User: The target is beta-1,4-galactosyltransferase, possibly one domain of it: MIFVTVGTHYQGFERLIKKMDEIAGRISDEVIMQIGFTQYEPKNAKWFRFLEREEDILELYKKSDVIVAHAGAGTLLTALSFGKPIVVVPRLKKFGEHVDDQQLELAEALESMGKAIAVYDIEKLEDALKRAMSMKFRPLKRNRKLVNFLKEYVRGLET

The starting design is this 86-residue minibinder: MRSKAAKKFRSELEDVLERSGEPDAPDKILVLMIKLIEAFDDGGFSESDKKELADVILQLIKKNPVAREFFRLLADDDDDDDDDDR

Structure prediction before any mutation:
């Protein structure tokens, strides 16, 4: 199952939802989409806007083989906490999808860590999705120096 | 530019600490944390720089749920190579 989410941001994300709907019509995998405030309603996948219970959203992450998401921190942290492969499409200011390009910076950062495949050109989304479904993402453990330093620093404070 | 980089990170950390209640603060905090991890891995900080940054990082973790959750995920992933048991 592929879970697509644009979060609960007040702006819709037509670029992502329309492209994923096209892809859903061409693949056998089940696709479920949280479309939020997006006006376009998918034709080839199950969709919803919002769920009352956070547990129901978390269950979708847990059941997913791949997460396709906007680059919101809450969304990305949740996907990381379940250890799921992530394809991230940042909302861009130039398309009126966000007030600034903060999501672009977060998408680039996660990709640099090997934690997500970032998609900037929406026409690359299907290839990125196929890669994510076949890839093993690196664990965060390559970034041990800061964590180890903080552990030692805190230990020194306790003595 | 180790000293310059450390000053920039400290300034950014202090800014996010002051602005942690703002709507876009979670995204900024996560970006900053990822950049810090990469900078520590690159080995550009003196021990003095690391200690100064650690104080502010620990304040951020203490006060901010996003920073706390991110570092919790890092700690869980970090146990893998040294795991004698669970």
């Amino acid at each position: 199952m592929i879970f697509v989410t644009v979060g609960t941001h007040y702006q819709g994300f037509e670029r992502l939802i329309k492209k994923m709907d096209e892809i859903a019509g061409r693949i056998s995998d089940e696709v479920i989409m949280q479309i939020g405030f997006t006006q376009y309603e998918p034709k080839n996948a199950k969709w919803f806007r919002f769920l009352e219970r956070e547990e129901d959203i978390l269950e979708l992450y847990k059941k997913s083989d791949v997460i396709v998401a906007h680059a919101g921190a809450g969304t990305l942290l949740t996907a990381l906490s379940f250890g799921k492969p992530i394809v991230v499409v940042p909302r861009l200011k130039k398309f009126g999808e966000h007030v600034d390009d903060q999501q672009l910076e977060l998408a680039e950062a996660l990709e640099s860590m090997g934690k997500a495949i970032a998609v900037y050109d929406i026409e690359k989304l299907e290839d990125a999705l196929k890669r994510a479904m076949s890839m093993k993402f690196r664990p965060l453990k390559r970034n041990r120096k800061l964590v180890n330093f903080l552990k030692e620093y805190v230990r020194g404070l306790e003595t | 530019m180790r000293s310059k980089a450390a000053k920039k990170f400290r300034s950014e950390l202090e800014d996010v600490l002051e602005r942690s209640g703002e709507p876009d603060a979670p995204d900024k905090i996560l970006v900053l944390m990822i950049k810090l991890i990469e900078a520590f891995d690159d080995g550009g900080f003196s021990e003095s720089d690391k200690k100064e940054l650690a104080d502010v990082i620990l304040q951020l973790i203490k006060k901010n749920p996003v920073a706390r959750e991110f570092f919790r995920l890092l700690a869980d992933d970090d146990d893998d190579d040294d795991d004698d048991d669970r």

How does it sit?

Reply: Binder helix 2 runs past target Ala73, Leu106 and Met113 toward Asn143. Helix 3 lies against target Phe149, Leu150 and Tyr153, and helix 4 against target Leu77, Leu140 and Val147. All structures and binding effects here are computed, not measured. Residues belong to the binder unless marked as the target's.

User: What happens with Glu47 to Asp, Ile61 to Gln, Leu74 to Phe and Asp80 to Ser?

Reply: Predicted affinity is about the same, so the start remains the incumbent. Phe74 only grazes the target where leucine packed against target Leu140 and Val147, and Ser80 gives up a salt bridge to target Lys141. Positions 47 and 61 were marginal already. The contacts don't explain why these losses cost so little.

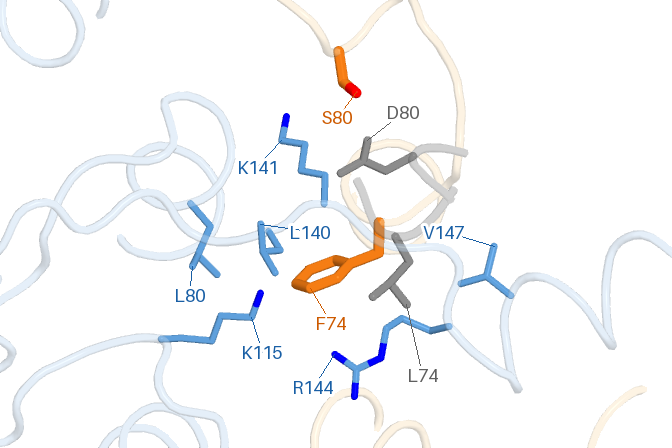
Leu74 to Phe and Asp80 to Ser near target Leu140, Lys141 and Val147, with old side chains gray, new ones orange and target residues blue. In every panel, a dashed line is a polar contact in that particular model; the text goes by what most predictions agree on, which may be fewer bonds.

User: Asp41 to Trp and Asp78 to Val?

Reply: Computed binding goes down. Trp41 hydrogen-bonds to target Asn143 but loses the backbone hydrogen bond to target Lys145, while position 78 stays peripheral. The binder shifts, perhaps to accommodate the bulky indole.

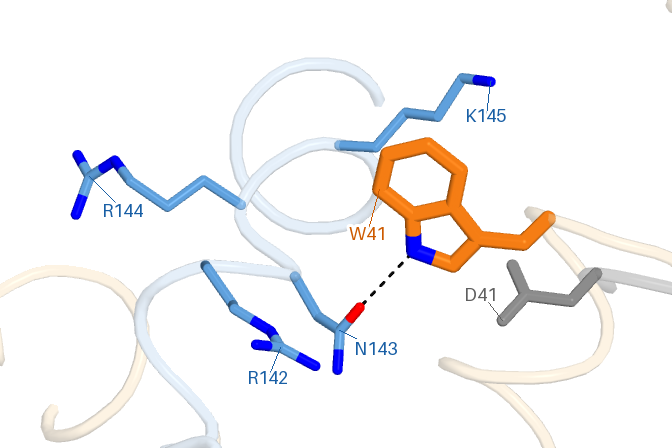
Asp41 to Trp beside target Asn143 and Lys145.

User: Phe40 to Glu, Asp55 to Phe and Asp81 to Gln?

Reply: This candidate is predicted to bind more weakly. Glu40 abandons the ring's packing against target Lys145, Leu146 and Phe149, a largely greasy patch that probably suits a carboxylate poorly. Phe55 cannot keep the hydrogen bond to target Tyr153, and position 81 makes no lasting contact either way.

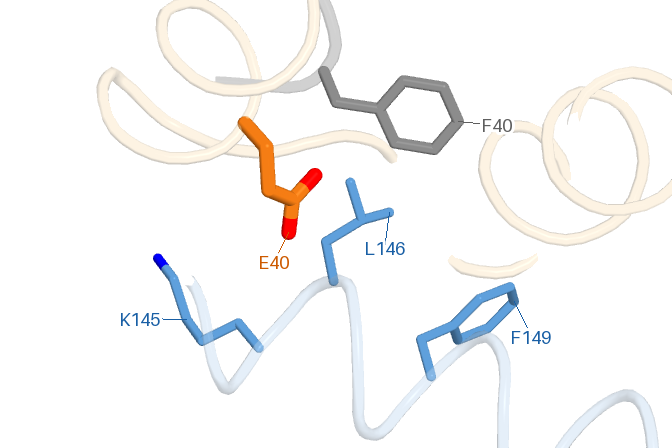
Phe40 to Glu beside target Lys145, Leu146 and Phe149.

User: Leu58 to Ala, Val66 to Pro, Leu73 to Phe and Ala75 to Thr?

Reply: By the model, it is far less likely to bind, and it has no reliable placement. Alanine removes most of a side chain that packed against target Leu150, Tyr153 and Val154, and proline may distort helix 4. Either could matter, as could the added bulk at 73 and 75.

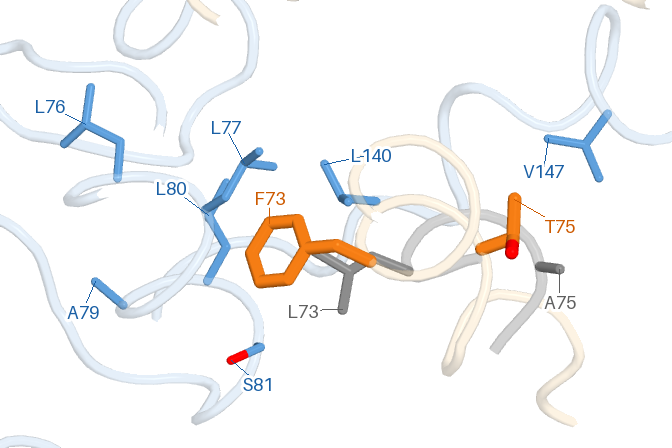
Leu73 to Phe and Ala75 to Thr, laid onto the incumbent's pose, near target Ser81, Leu140 and Val147.

User: Val31 to Ile, Lys35 to Glu, Leu73 to Ile and Leu74 to Ile?

Reply: Predicted affinity is higher, and this becomes the incumbent. The longer Ile31 adds target Ala109 to its packing. Glu35 rests on target Met113, and in the shifted pose Lys28 takes over the salt bridge to target Glu105. Ile73 reaches target Leu77 and makes a backbone hydrogen bond to target Arg142, while Ile74 keeps target Val147. No single edit can be credited.

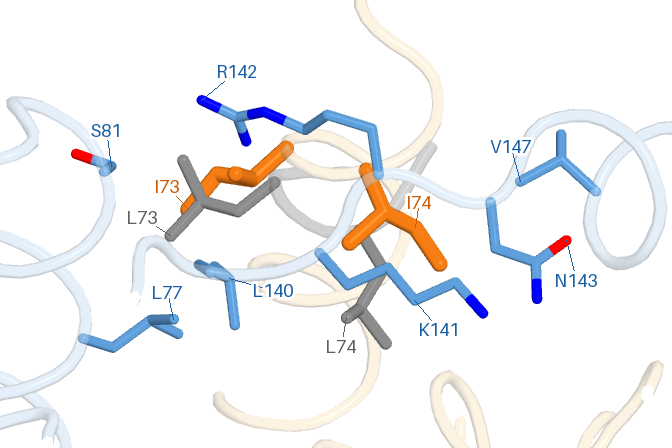
Leu73 to Ile and Leu74 to Ile near target Leu77, Ser81, Arg142 and Val147.

User: Leu30 to Met, Ile34 to Tyr and Asp77 to Trp?

Reply: Computed binding drops sharply. Met30 keeps leucine's partners, but Tyr34 trades target Lys115 and Leu140 for target Ala109 and Leu110, and Trp77 forfeits a salt bridge to target Arg144. The binder moves and Lys28 loses its salt bridge too, possibly because tyrosine needs more room.

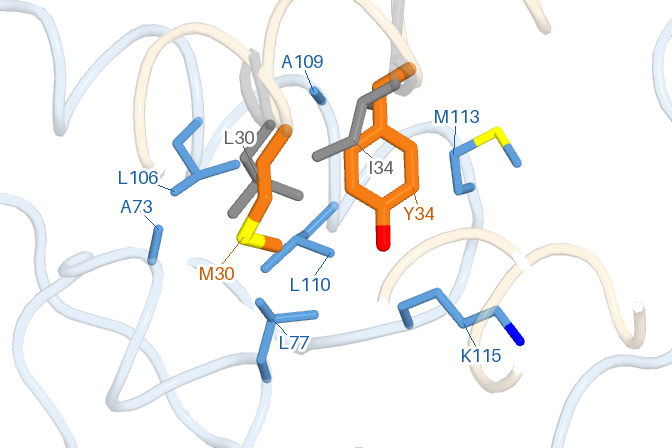
Ile34 to Tyr and Leu30 to Met, with the old binder laid onto the new pose, near target Leu77, Leu106 and Met113.

User: Pro23 to Thr, Asp24 to Asn, Asp55 to Thr and Ile74 to Ser?

Reply: Predicted affinity is much lower, and the placement is uncertain. In the incumbent, positions 23 and 24 make backbone hydrogen bonds to target Gln102, Asp55 lies against target Tyr153, and Ile74 against target Val147. Losing proline's rigidity might loosen the approach to helix 2, but the cause is unresolved.

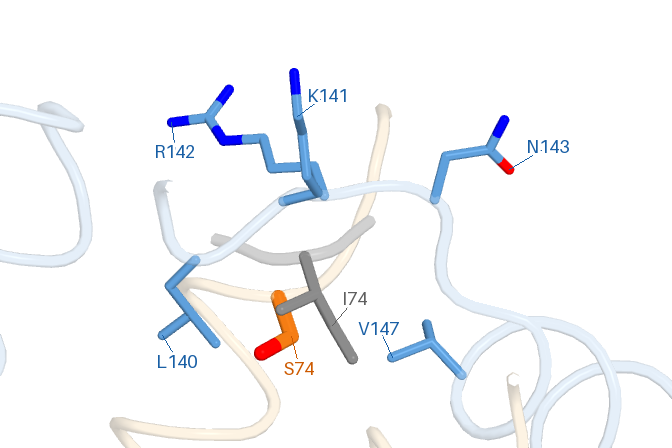
Ile74 to Ser near target Leu140, Asn143 and Val147.

User: Pro26 to Gly and Lys28 to Gln?

Reply: The model finds binding far less likely and settles on no pose. Neutral glutamine cannot form the salt bridge to target Glu105. Pro26 only brushed target Ala73, but glycine could make helix 2 floppier.

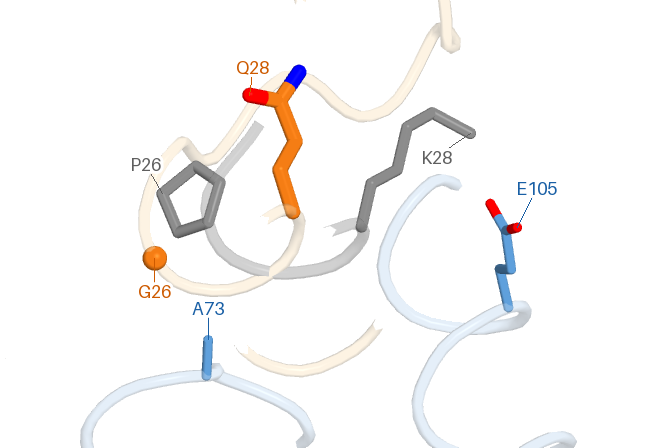
Pro26 to Gly and Lys28 to Gln, laid onto the incumbent's pose, beside target Ala73 and Glu105.

User: Lys28 to Leu and Phe70 to Tyr?

Reply: It is predicted to bind far more weakly, with no trustworthy pose. Tyrosine brings a hydroxyl to a ring that packed against target Leu77 and Leu140. The charge at 28 is also removed again, which suggests that it matters, though neither candidate isolates it.

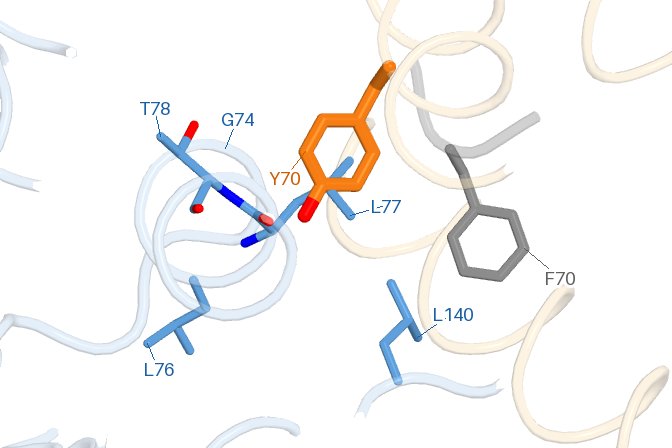
Phe70 to Tyr, laid onto the incumbent's pose, near target Leu77 and Leu140.

User: Ile31 to Val and Glu38 to Ala?

Reply: Computed binding falls steeply. Val31 only skims the target, losing target Leu106 and Ala109, and Ala38 drops the salt bridge to target Lys115. The pose shifts and Lys28 parts from target Glu105. Valine packed adequately in the start, so its effect may depend on its neighbors.

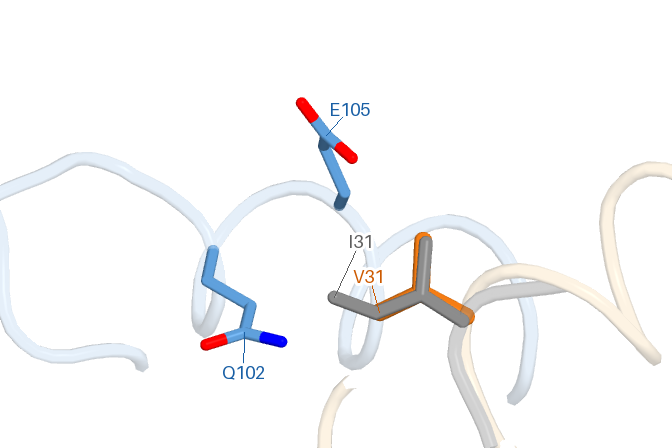
Ile31 to Val, with the old binder laid onto the new pose, beside target Gln102 and Glu105.

User: Asp27 to Asn and Asp79 to Ser?

Reply: This one is predicted to bind more tightly and takes over as the incumbent. Asn27 keeps its packing on target Leu106 and adds a hydrogen bond to the backbone of target Ala73. A neutral amide that can both donate and accept plausibly fits here better than a charge. Position 79 has no steady partner before or after, so Asn27 is the likelier cause.

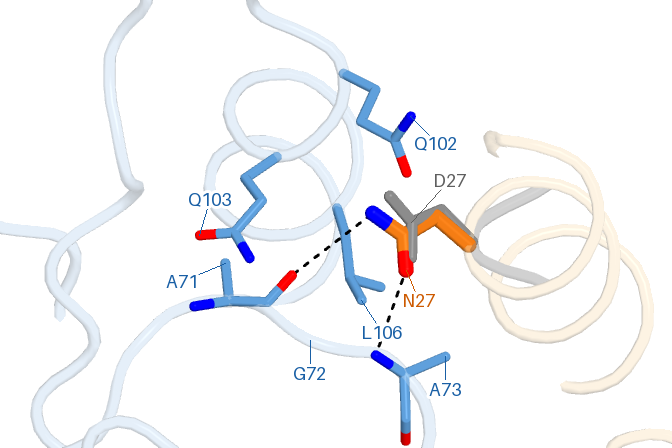
Asp27 to Asn near target Ala73, Gln102 and Leu106.

User: Asn27 to Leu, Lys51 to Met, Ala54 to Leu and Ile57 to Trp?

Reply: Predicted affinity is far lower, and no dependable pose emerges. Leucine's side chain cannot hydrogen-bond to target Ala73. The larger residues at 54 and 57 may also crowd target Tyr153 and Leu150, while Met51 changes another neighbor of that tyrosine.

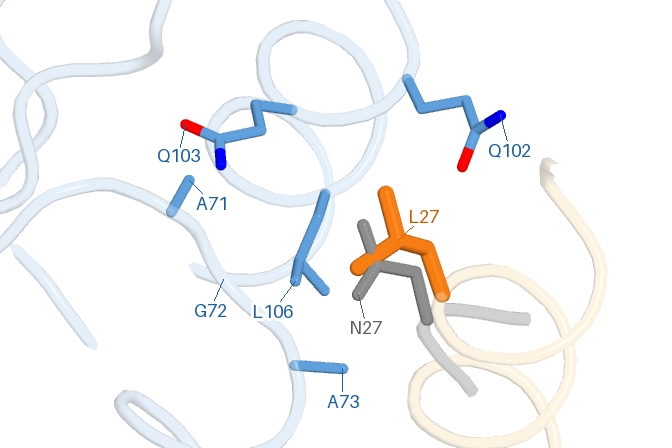
Asn27 to Leu near target Ala73, Gln102 and Leu106.

User: Asp41 to Asn, Ala54 to Gly and Asp77 to Asn?

Reply: Binding is much less likely, by the model. Asn41 exchanges a salt bridge to target Lys141 and a hydrogen bond to target Asn143 for a backbone hydrogen bond to target Lys145. Gly54 loses its packing on target Tyr153, and position 77 stays marginal. Removing two acids beside a basic target loop may contribute, as may a less stable helix 3.

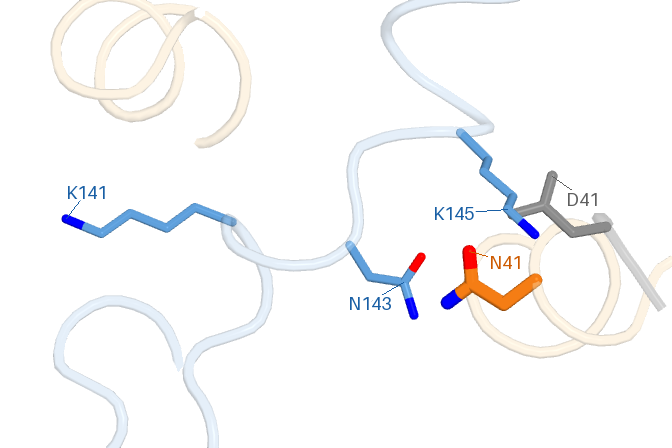
Asp41 to Asn beside target Lys141, Asn143 and Lys145.

User: Ile34 to Leu and Ile74 to Ala?

Reply: Computed binding holds about level, so the incumbent stays. Leu34 keeps isoleucine's partners and adds target Leu80. Ala74 loses target Val147 but retains the main-chain hydrogen bond with target Asn143, which needs no particular side chain. Gain and loss may cancel.

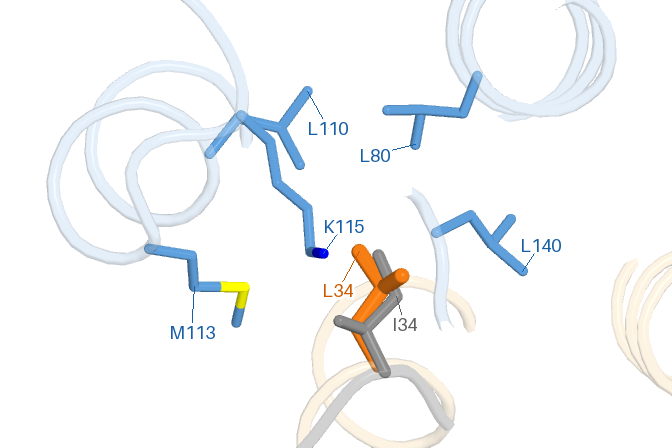
Ile34 to Leu near target Leu80, Met113, Lys115 and Leu140.

User: Ala54 to Thr and Phe70 to Leu?

Reply: Predicted affinity is lower. Thr54 adds target Phe149 and Leu150 to its contacts, and Leu70 keeps target Leu77 and Leu140, though Asp55 slips off target Tyr153. The contacts don't readily explain the decline; threonine may suit the helix poorly, or leucine may fill its space less well.

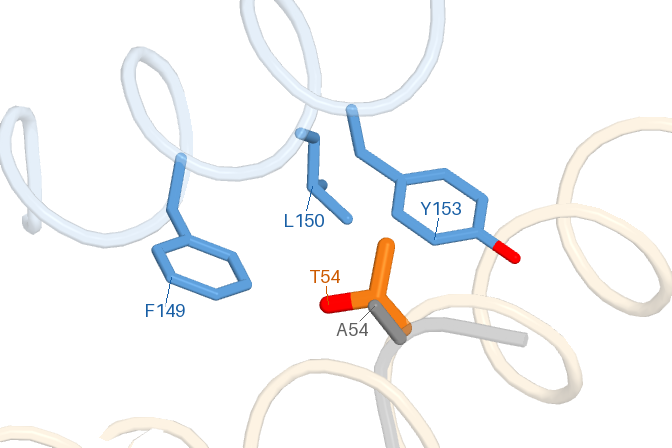
Ala54 to Thr beside target Phe149, Leu150 and Tyr153.

User: Ile37 to Gln, Val66 to Ile and Phe71 to Tyr?

Reply: Computed binding goes up, making this the incumbent. Gln37 replaces packing on target Lys141 and Leu146 with a hydrogen bond to the backbone of target Leu140, a natural partner for an amide. Ile66 now packs against target Ala73, and Tyr71 keeps target Leu150 while swapping target Leu146 for Val147. Asp42 gains a salt bridge to target Arg142 as Asp41 loses its own. The gain belongs to the set.

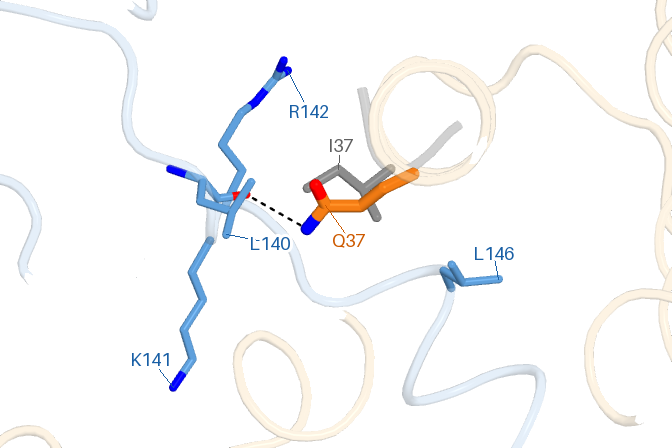
Ile37 to Gln near target Leu140, Lys141 and Leu146.

User: Leu36 to Ala, Ile66 to Thr and Asp76 to Met?

Reply: Predicted affinity is essentially unchanged, and the incumbent stands. Thr66 leaves target Ala73, Met76 loses backbone hydrogen bonds to target Lys141 and Arg144, and position 36 remains marginal. These contacts seem dispensable, or are offset by a new hydrogen bond from Asp41 to target Asn143.

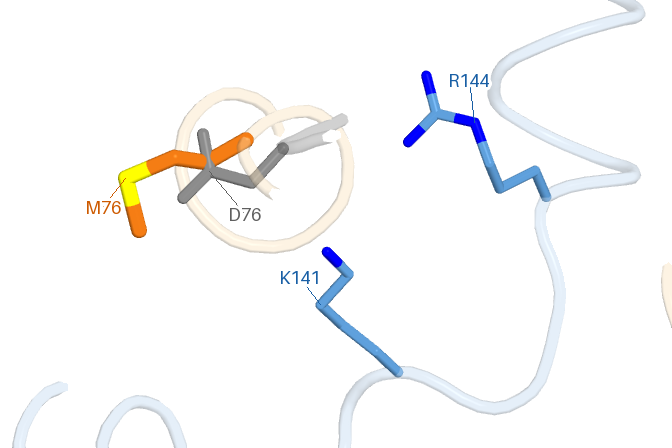
Asp76 to Met beside target Lys141 and Arg144.

User: Which design comes out best overall?

Reply: The candidate that introduces Gln37, Ile66 and Tyr71, with a confident modelled interface and far higher predicted affinity than the start. It also carries Asn27, Ile31, Glu35, Ile73, Ile74 and Ser79.

Its sequence is: MRSKAAKKFRSELEDVLERSGEPDAPNKILILMIELQEAFDDGGFSESDKKELADVILQLIKKNPIAREFYRIIADDDSDDDDDDR

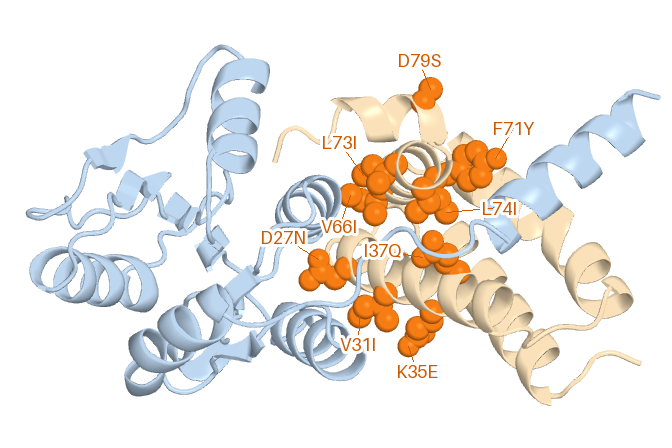
The final complex, with the target pale blue, the binder pale orange and side chains that differ from the start as orange spheres.

User: What does this target want from a binder?

Reply: The predictions favor aliphatic side chains at 30, 31 and 34 against target Leu106, Ala109 and Met113. Phe40, Ile57, Leu58 and a small Ala54 cover the target helix bearing Phe149, Leu150 and Tyr153. Phe70, Tyr71 and Ile73 add packing around target Leu77, Leu140 and Val147, while 66 and 74 appear more forgiving.

Around that core, they favor amides at 27 and 37 for the target's backbone, a positive charge at 28 for target Glu105, and acids at 38, 41 and 42 facing target Lys115 and its basic loop around Arg142.

They disfavor bulky rings at 34 or 41, an acid at 40, glycine or proline substitutions in the helices, and removing the charges at 28, 38 or 41. Because every candidate combines edits, each of these preferences is an inference.